The target is a lectin from Dikarya.

Target sequence: MTTPKFTLTNAHTDHLPLPQNPLTGEAFTLTAKPRSDIWRTPATAGGRDDFTAPIYATRIPLKSFNRLKVTISADWKSQYAQGGLIFYYPDSTSPKTNSTNPVQWIKTGIEFEDNALFASVVVADPFSDWSLRPWGDSKITLEIERKRNGLWVYISGEGEGRSRGPFRQISWGFEGQDEGKEVVVGVFTAMPLPQEGAADGGELTVKFEGLELETI

Starting nanobody (VHH), numbered sequentially along the chain: EVQLVESGGRLVRTGGSLRLSCAASGFTFSDYQMGWFRQAPGKEREVVALINWSNGGKWHADFVKGRFTISRDNAKNTVYLQMNSLKPEDTAVYYCAAVDFYRSRGGDPDYYWGQGTQVTVSS

Modelled complex:
């Protein structure tokens, strides 16, 4: 049986060791330093084009993807601090940008915004389209899942009002699967701004538990 | 403290070429997105080209695509605009612009501006 090979990209030189196989149920962490993000805007909105966050992920055929799930937690302290699941199309292009970064991607997780915690989902094709839902907990469970012909994001957590529920549908998520299109799926951590009061700007360490990848 | 000094603007004939330069100081150059904007008389300032600090992302406005090229030299703290096949409608004051990573995410960046350099294209 071939185990999917996970690859770390955009790592900082002092990162903690990662399991060779993150799908065993063993918890692990991924650390980001300031000036790391996954974000793209059109020129009229600043022209950001960032694909600089640490990512621990595997490349698979799009048509084989079924479900990706993880539970995350962190001590969220800086504006735009983020962690969660990433799902991106490494060979994607768009007439709207000359970027060499992937132009189609989905990220979902917790994001620290204006001193509060939100469940977050961002979809780019090729520009970022961002939704936030008040969350308030430092911990969240995230899923990206095939549901018939649609790609869906679900969130859940502990406590009242946090049963598993849909957060986003991406209707184009499986376009090109019969033509051999591939996807990279896994986890990410991002720390766009430094932590106030930290001499070196601080760092963000996100804990990942129960990472699951189902293929078909 | 942030300083942007443009140079290279002058009078050129239609079809000519010109290279603008912008020398930057007072900040860590590689942390900044850079750009060129222009303002013709009676018109609003408009973006001409942008260059990201990571992985070389460049953007050019449709009205200059194929004619103008933005580039940067991080060792020299300098951003350039190579302008080819110039037209009279390219006549404007050209401004160098900079915004750091931390101030540009929200979709309405607070650019630092140079003083501008005049480009005039004659027939």
């Amino acid at each position: 049986m071939t185990t999917p090979k996970f690859t770390l990209t955009n790592a900082h030189t002092d990162h903690l060791p990662l399991p060779q196989n993150p799908l065993t149920g063993e918890a692990f962490t991924l650390t980001a330093k300031p000036r790391s993000d996954i974000w793209r805007t059109p020129a009229t909105a600043g022209g950001r084009d960032d694909f600089t966050a640490p990512i621990y992920a595997t490349r698979i055929p799009l048509k084989s993807f079924n479900r990706l799930k993880v539970t995350i937690s962190a001590d969220w302290k800086s504006q735009y601090a983020q962690g969660g699941l990433i799902f991106y199309y490494p060979d994607s292009t768009s007439p709207k940008t000359n970027s060499t970064n992937p132009v189609q991607w989905i990220k979902t997780g917790i994001e620290f915004e204006d001193n509060a915690l939100f469940a977050s989902v961002v979809v780019a094709d090729p520009f970022s389209d961002w939704s936030l839902r008040p969350w308030g907990d430092s911990k969240i469970t995230l899923e990206i899942e095939r549901k018939r012909n649609g790609l869906w994001v679900y969130i859940s957590g502990e406590g009242e009002g946090r049963s598993r529920g849909p957060f986003r549908q991406i209707s184009w998520g499986f376009e090109g699967q019969d033509e051999g299109k591939e996807v990279v799926v896994g986890v990410f951590t991002a720390m766009p701004l430094p932590q106030e009061g930290a001499a070196d700007g601080g760092e963000l360490t996100v804990k990942f538990e129960g990472l699951e990848l189902e293929t078909i | 403290e942030v300083q942007l000094v443009e140079s290279g603007g002058r009078l050129v004939r239609t079809g000519g070429s010109l290279r603008l330069s912008c020398a930057a100081s007072g900040f860590t150059f590689s942390d900044y997105q850079m750009g060129w904007f222009r303002q013709a008389p009676g018109k609003e300032r408009e973006v001409v080209a942008l260059i990201n600090w990571s992985n070389g992302g460049k953007w050019h406005a449709d009205f200059v695509k194929g004619r103008f090229t933005i580039s940067r030299d991080n060792a020299k703290n300098t951003v350039y605009l190579q302008m080819n096949s110039l037209k009279p409608e390219d006549t404007a004051v050209y401004y160098c612009a900079a915004v750091d990573f931390y101030r540009s995410r929200g979709g309405d960046p607070d650019y630092y501006w140079g003083q501008g350099t005049q480009v005039t294209v004659s027939s």

Structures and outcomes here are computed rather than measured, so read every effect on binding as a prediction.

## Position 101

What does F101V in the binder's CDR3 do? Computed binding stays about level. Neither version has a reliable pose, so contacts offer no explanation. The starting sequence remains the working design.

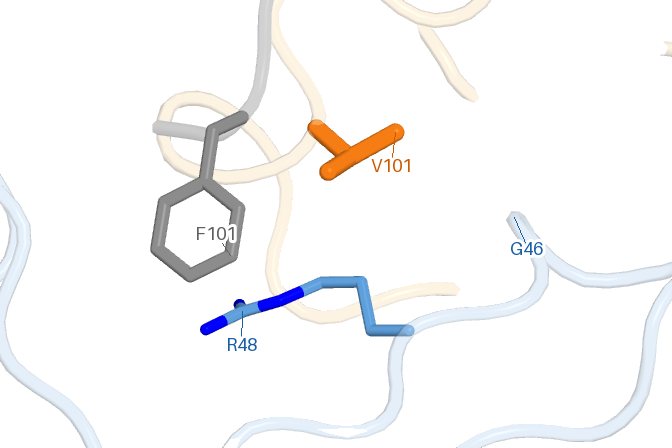
F101V near target Gly46 and Arg48, with the old binder overlaid on the new pose (old side chain gray, new orange, target blue). Each close-up shows one of several predicted models, with close polar atoms joined by dashes; the text goes by what most predictions agree on, which may be fewer bonds.

## Positions 54, 102 and 111

How do S54R in CDR2 and Y102F and Y111P in CDR3 fare together? The variant comes out behind in the prediction. Its placement on the target is still uncertain, and no single replacement can be blamed.

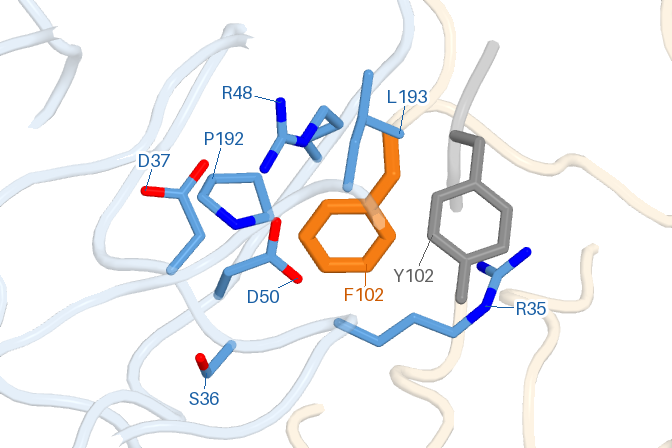
Y102F among target residues including Arg35, Arg48 and Pro192.

## Positions 52 and 102

What about N52T in CDR2 with Y102P? This is expected to be a weaker binder. Proline restricts a loop's backbone, but without a dependable pose the cause stays open.

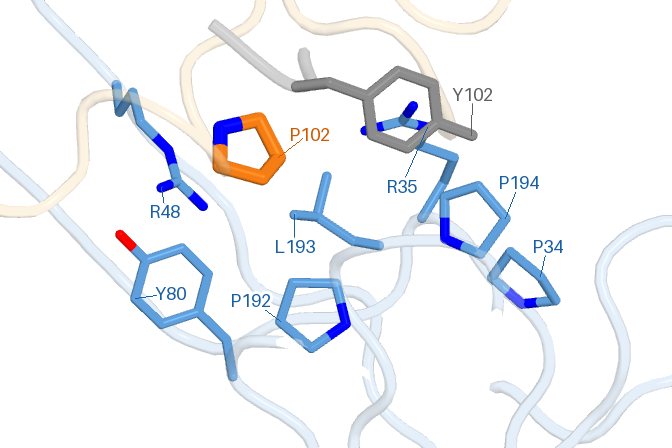
Y102P near target Arg35, Tyr80 and Pro192.

## Positions 101, 102 and 104

What happens when F101V, Y102M and S104Y are combined? Computed binding goes up, and this becomes the working design.

A credible pose now appears. Binder Val101 rests against target Gly46 and Arg48, Met102 lies against target Arg35, Pro192 and Leu193, and Tyr104 makes a backbone hydrogen bond to target Arg48. F101V alone made little difference, so the gain probably needs at least one of the other replacements.

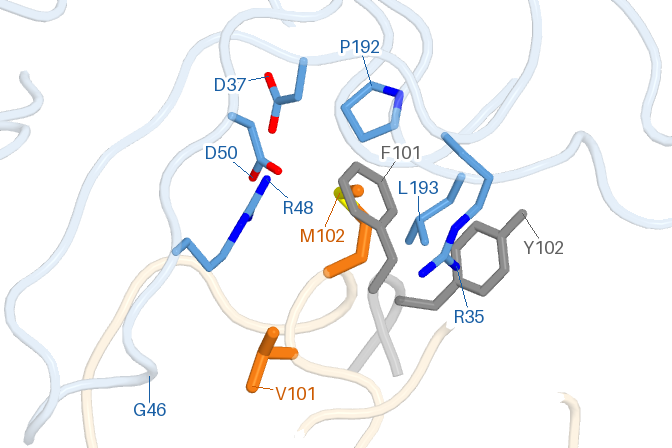
Y102M and F101V with target Arg35, Gly46, Arg48, Pro192 and Leu193.

## Position 104

Does Y104I change anything? The variant comes out ahead in the prediction and is carried forward.

Isoleucine keeps the backbone hydrogen bond to target Arg48 and adds packing against Gly46 and Arg48, suggesting that a compact, branched side chain suits this target loop. Binder Val101 trades its packing on Arg48 for a backbone hydrogen bond. Binder Trp59 and Arg103 lose contacts with target Ala43 and Tyr80, respectively.

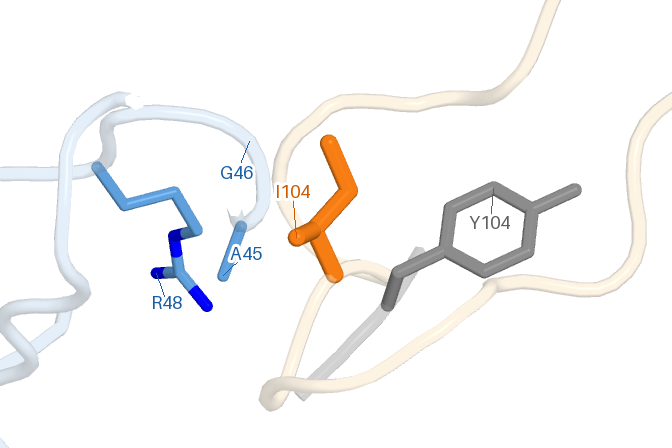
Y104I beside target Ala45, Gly46 and Arg48.

## Positions 33 and 57

What follows from Q33T in CDR1 with G57L in CDR2? Computed binding rises sharply, and both replacements join the working design.

Glycine had no lasting contact, whereas Leu57 lies against target Asp49, Asn98 and Ser99. Thr33 only grazes target Gly46, giving up glutamine's hydrogen bond to that backbone. The pose shifts: binder Leu50 meets target Ala43, Trp53 meets target Arg35, and Asn55 hydrogen-bonds to target Asp49, while binder Trp59, Met102 and Ile104 each lose some packing. The broader CDR2 contact may explain the gain, though the two replacements are not separated here.

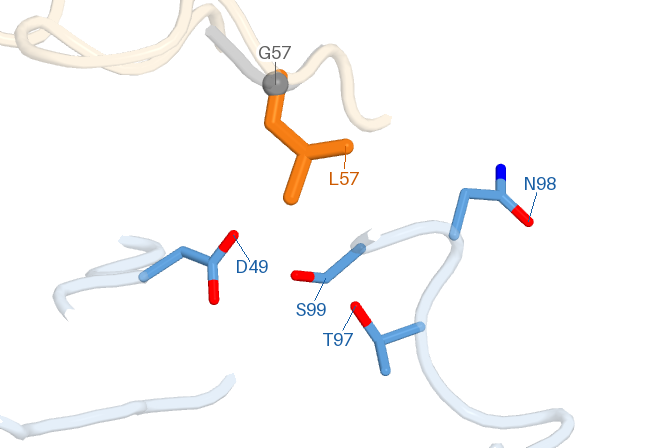
G57L near target Asp49, Asn98 and Ser99, with the old binder overlaid on the new pose.

## Position 57

How does L57S compare? It is expected to be a weaker binder, so leucine stays.

Serine merely brushes target Asp49 and loses the packing on Asn98 and Ser99. Binder Asn55 also loses its hydrogen bond, although Trp53 gains one to target Asp50. Leucine's larger nonpolar surface seems useful here.

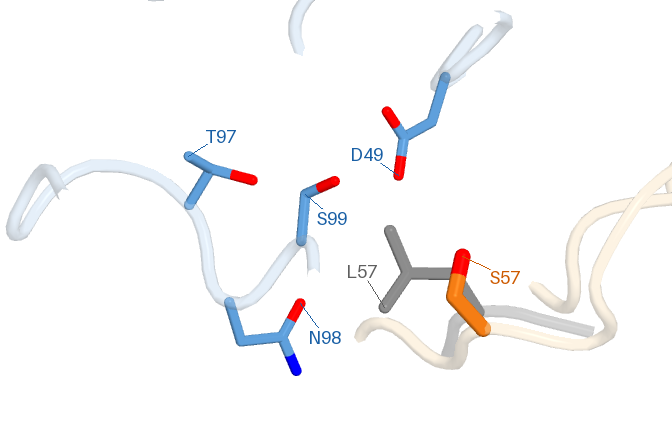
L57S facing target Asp49, Asn98 and Ser99.

## Positions 50 and 102

What is the effect of L50S with M102D? The pair is predicted to destabilize the complex severely.

No trustworthy pose remains. Leucine had packed against target Ala43, and methionine against target Arg35 and Pro192. Short polar side chains are probably poor substitutes, but their separate costs are unknown.

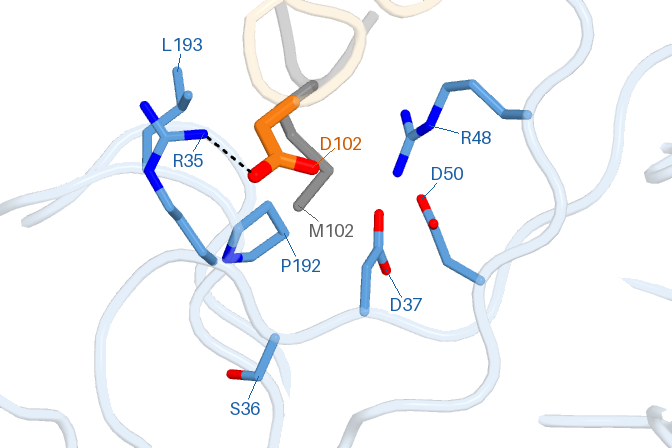
M102D amid target Arg35, Asp37, Asp50 and Pro192.

## Position 111

Where does Y111G leave the design? It falls far behind in the prediction.

The CDR3 tyrosine only skims target Ala43 and Gly46, and glycine makes no persistent contact. Binder Pro109 also loses its packing on target Ala45. These small changes hardly explain so large a drop; perhaps tyrosine supports the loop's shape and glycine loosens it.

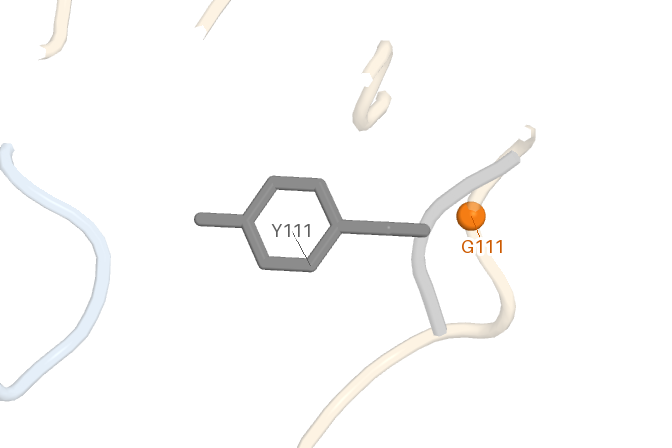
Y111G with the old binder overlaid on the new pose and no target residue near enough to draw.

## Position 102

What does M102F do alone? Computed binding goes down steeply.

The ring keeps methionine's contacts with target Arg35 and Pro192 and adds Arg48 and Asp50. However, binder Val101 loses its packing on target Gly46 and its backbone hydrogen bond to Arg48. A rigid ring may displace its neighbor, so touching more residues need not help.

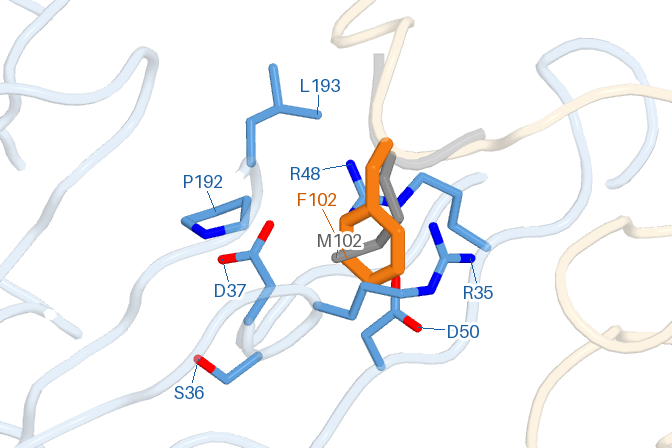
M102F surrounded by target Arg35, Arg48, Asp50 and Pro192.

## Position 105

How does the complex respond to R105L in CDR3? It is predicted to be much less stable.

Arginine forms salt bridges with target Asp37 and Glu111 and lies against target Trp39, Tyr80 and Trp130. Leucine retains the aromatic contacts, adds a backbone hydrogen bond to Trp39 and removes a positive charge near target Arg48 and Lys107. Losing the salt bridges appears to outweigh all of that.

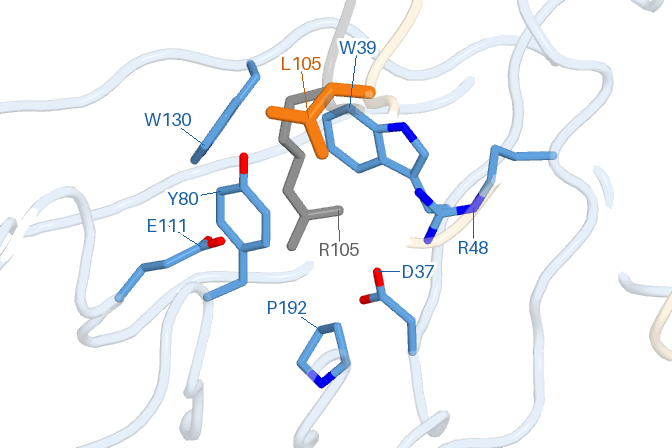
R105L with target Asp37, Trp39, Tyr80, Glu111 and Trp130.

## Positions 50 and 102 again

What comes of pairing L50N with M102E? The variant is expected to be a far weaker binder.

Asn50 swaps packing on target Ala43 for a hydrogen bond to its backbone. Glu102 keeps contact with target Arg35 and gains a salt bridge to Arg48, but leaves Pro192 and sits near the target's acidic Asp37 and Asp50. Repulsion and lost nonpolar contact may both contribute.

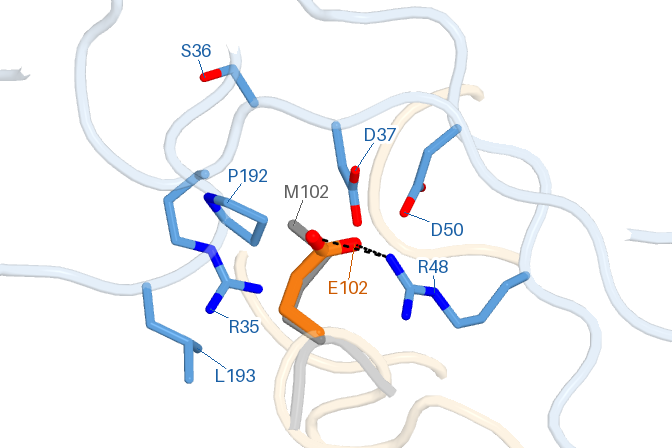
M102E near target Arg35, Asp37, Arg48 and Asp50.

## Position 105 again

And R105S? Computed binding drops a long way.

Serine loses the salt bridges and aromatic packing, making only glancing contact with target Tyr80 and Glu113. The pose moves, and binder Asn52, Leu57 and Asp100 each lose an interaction. Binder Arg103 picks up a salt bridge to target Asp37, apparently without making up for Arg105.

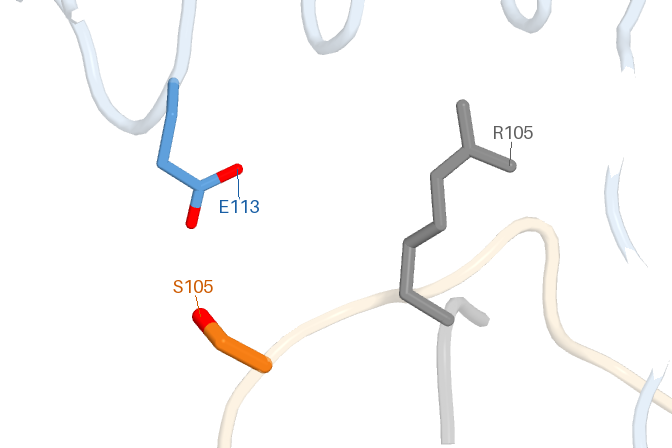
R105S near target Glu113, with the old binder overlaid on the new pose.

## Positions 54, 57 and 102

How do S54T, L57S and M102Y perform together? They come out far behind in the prediction.

Thr54 turns light contact into a hydrogen bond to the target's Asp49 backbone and packing on target Thr52. Ser57 gives up leucine's packing, while Tyr102 adds target Asp37 and Arg48 to methionine's contacts. L57S alone costs less, so a ring at 102 is again a suspect, though Thr54 cannot be excluded.

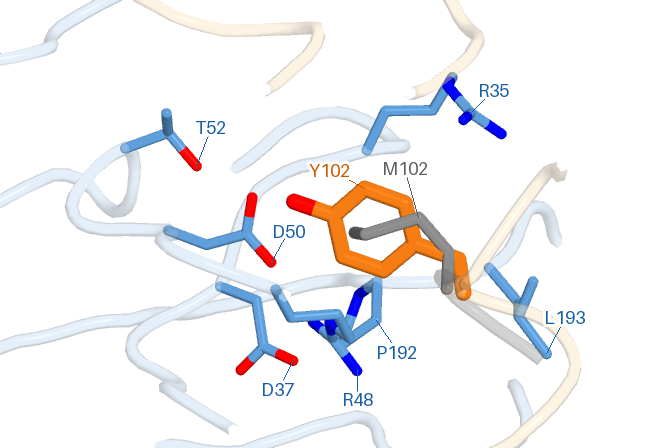
M102Y among target Arg35, Asp37, Arg48 and Pro192.

## Positions 57 and 104

What do L57R and I104T bring? Together they are predicted to destabilize the complex.

Arg57 hydrogen-bonds to the backbone of target Asn98 and lies along target Asn98, Ser99 and Thr100, but leaves Asp49. Thr104 preserves the backbone hydrogen bond to target Arg48. Either the lost Asp49 packing or the greater polarity at 104 could be responsible.

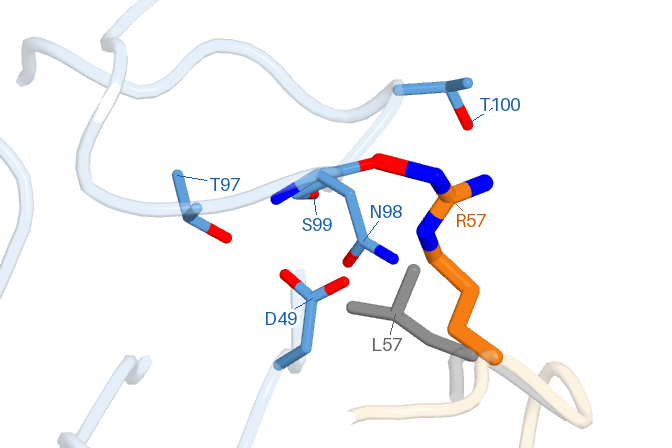
L57R beside target Asp49, Asn98, Ser99 and Thr100.

## Position 100

Does D100E in CDR3 make a difference? Computed binding goes down.

Both acids form a salt bridge with target Arg35. Binder Trp53 gains a hydrogen bond to target Asp50, while Val101 loses its packing on target Gly46. Glutamate's extra carbon may nudge the loop out of place.

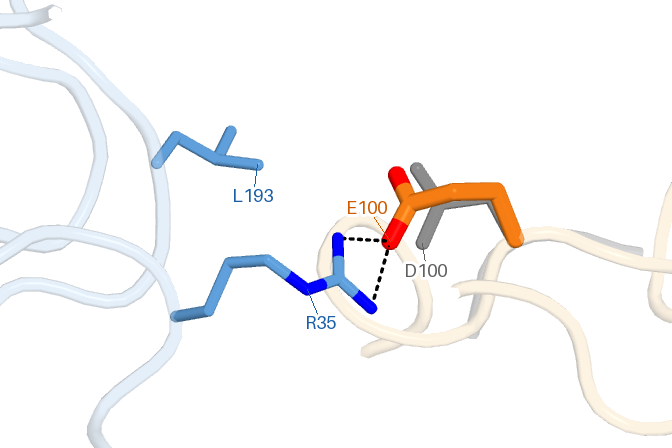
D100E with target Arg35 and Leu193.

## Positions 53 and 102

What results from W53N with M102Q? A much weaker binder is expected.

Asn53 loses tryptophan's packing on target Arg35, and binder Asp31 loses its backbone hydrogen bond to the same residue. Gln102 still touches Arg35 and hydrogen-bonds to target Arg48 and Asp50, but leaves Pro192. New polar contacts seem unable to replace the lost packing.

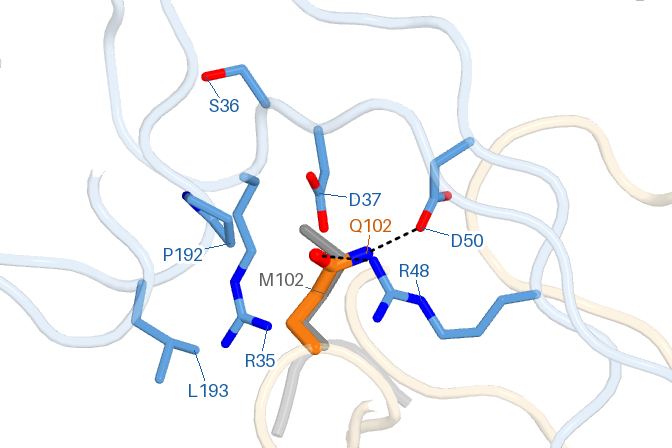
M102Q near target Arg35, Arg48, Asp50 and Pro192.

## What the predictions favor

The best design carries Q33T, G57L, F101V, Y102M and S104I, and comes out far ahead of the start in the prediction, with a confidently modeled interface.

Its sequence: EVQLVESGGRLVRTGGSLRLSCAASGFTFSDYTMGWFRQAPGKEREVVALINWSNGLKWHADFVKGRFTISRDNAKNTVYLQMNSLKPEDTAVYYCAAVDVMRIRGGDPDYYWGQGTQVTVSS

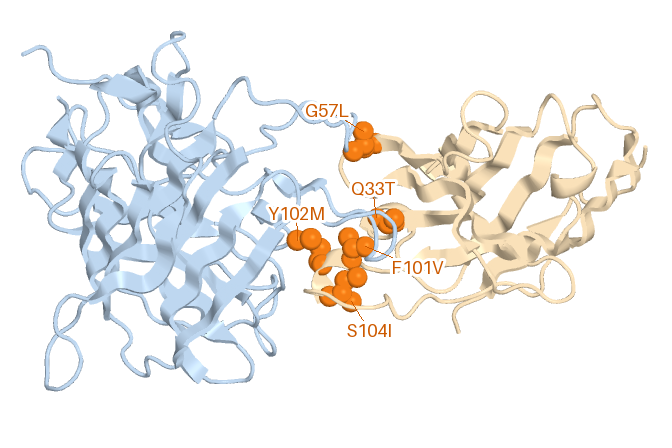
The whole final complex, with the target pale blue, the binder pale orange and side chains that differ from the start as orange spheres.

In CDR3, the predictions favor arginine at 105, which pairs with target Asp37 and Glu111 while lying against aromatic side chains. Position 102 does best with flexible, nonpolar methionine against target Arg35 and Pro192. Branched Val101 and Ile104 hold target Arg48 through backbone hydrogen bonds, the short acid Asp100 pairs with target Arg35, and Tyr111 is worth keeping despite its faint contact.

In CDR2, they favor leucine at 57, against target Asp49, Asn98 and Ser99. Nonpolar Leu50 and Trp53 also appear useful, although each is replaced only alongside position 102. Binder Asn52 and Asn55 supply hydrogen bonds, and Asp31 in CDR1 adds a salt bridge to target Arg35.

The predictions argue against rings or polar side chains at 102, removing the charge at 105, serine at 57, a longer acid at 100 and glycine at 111.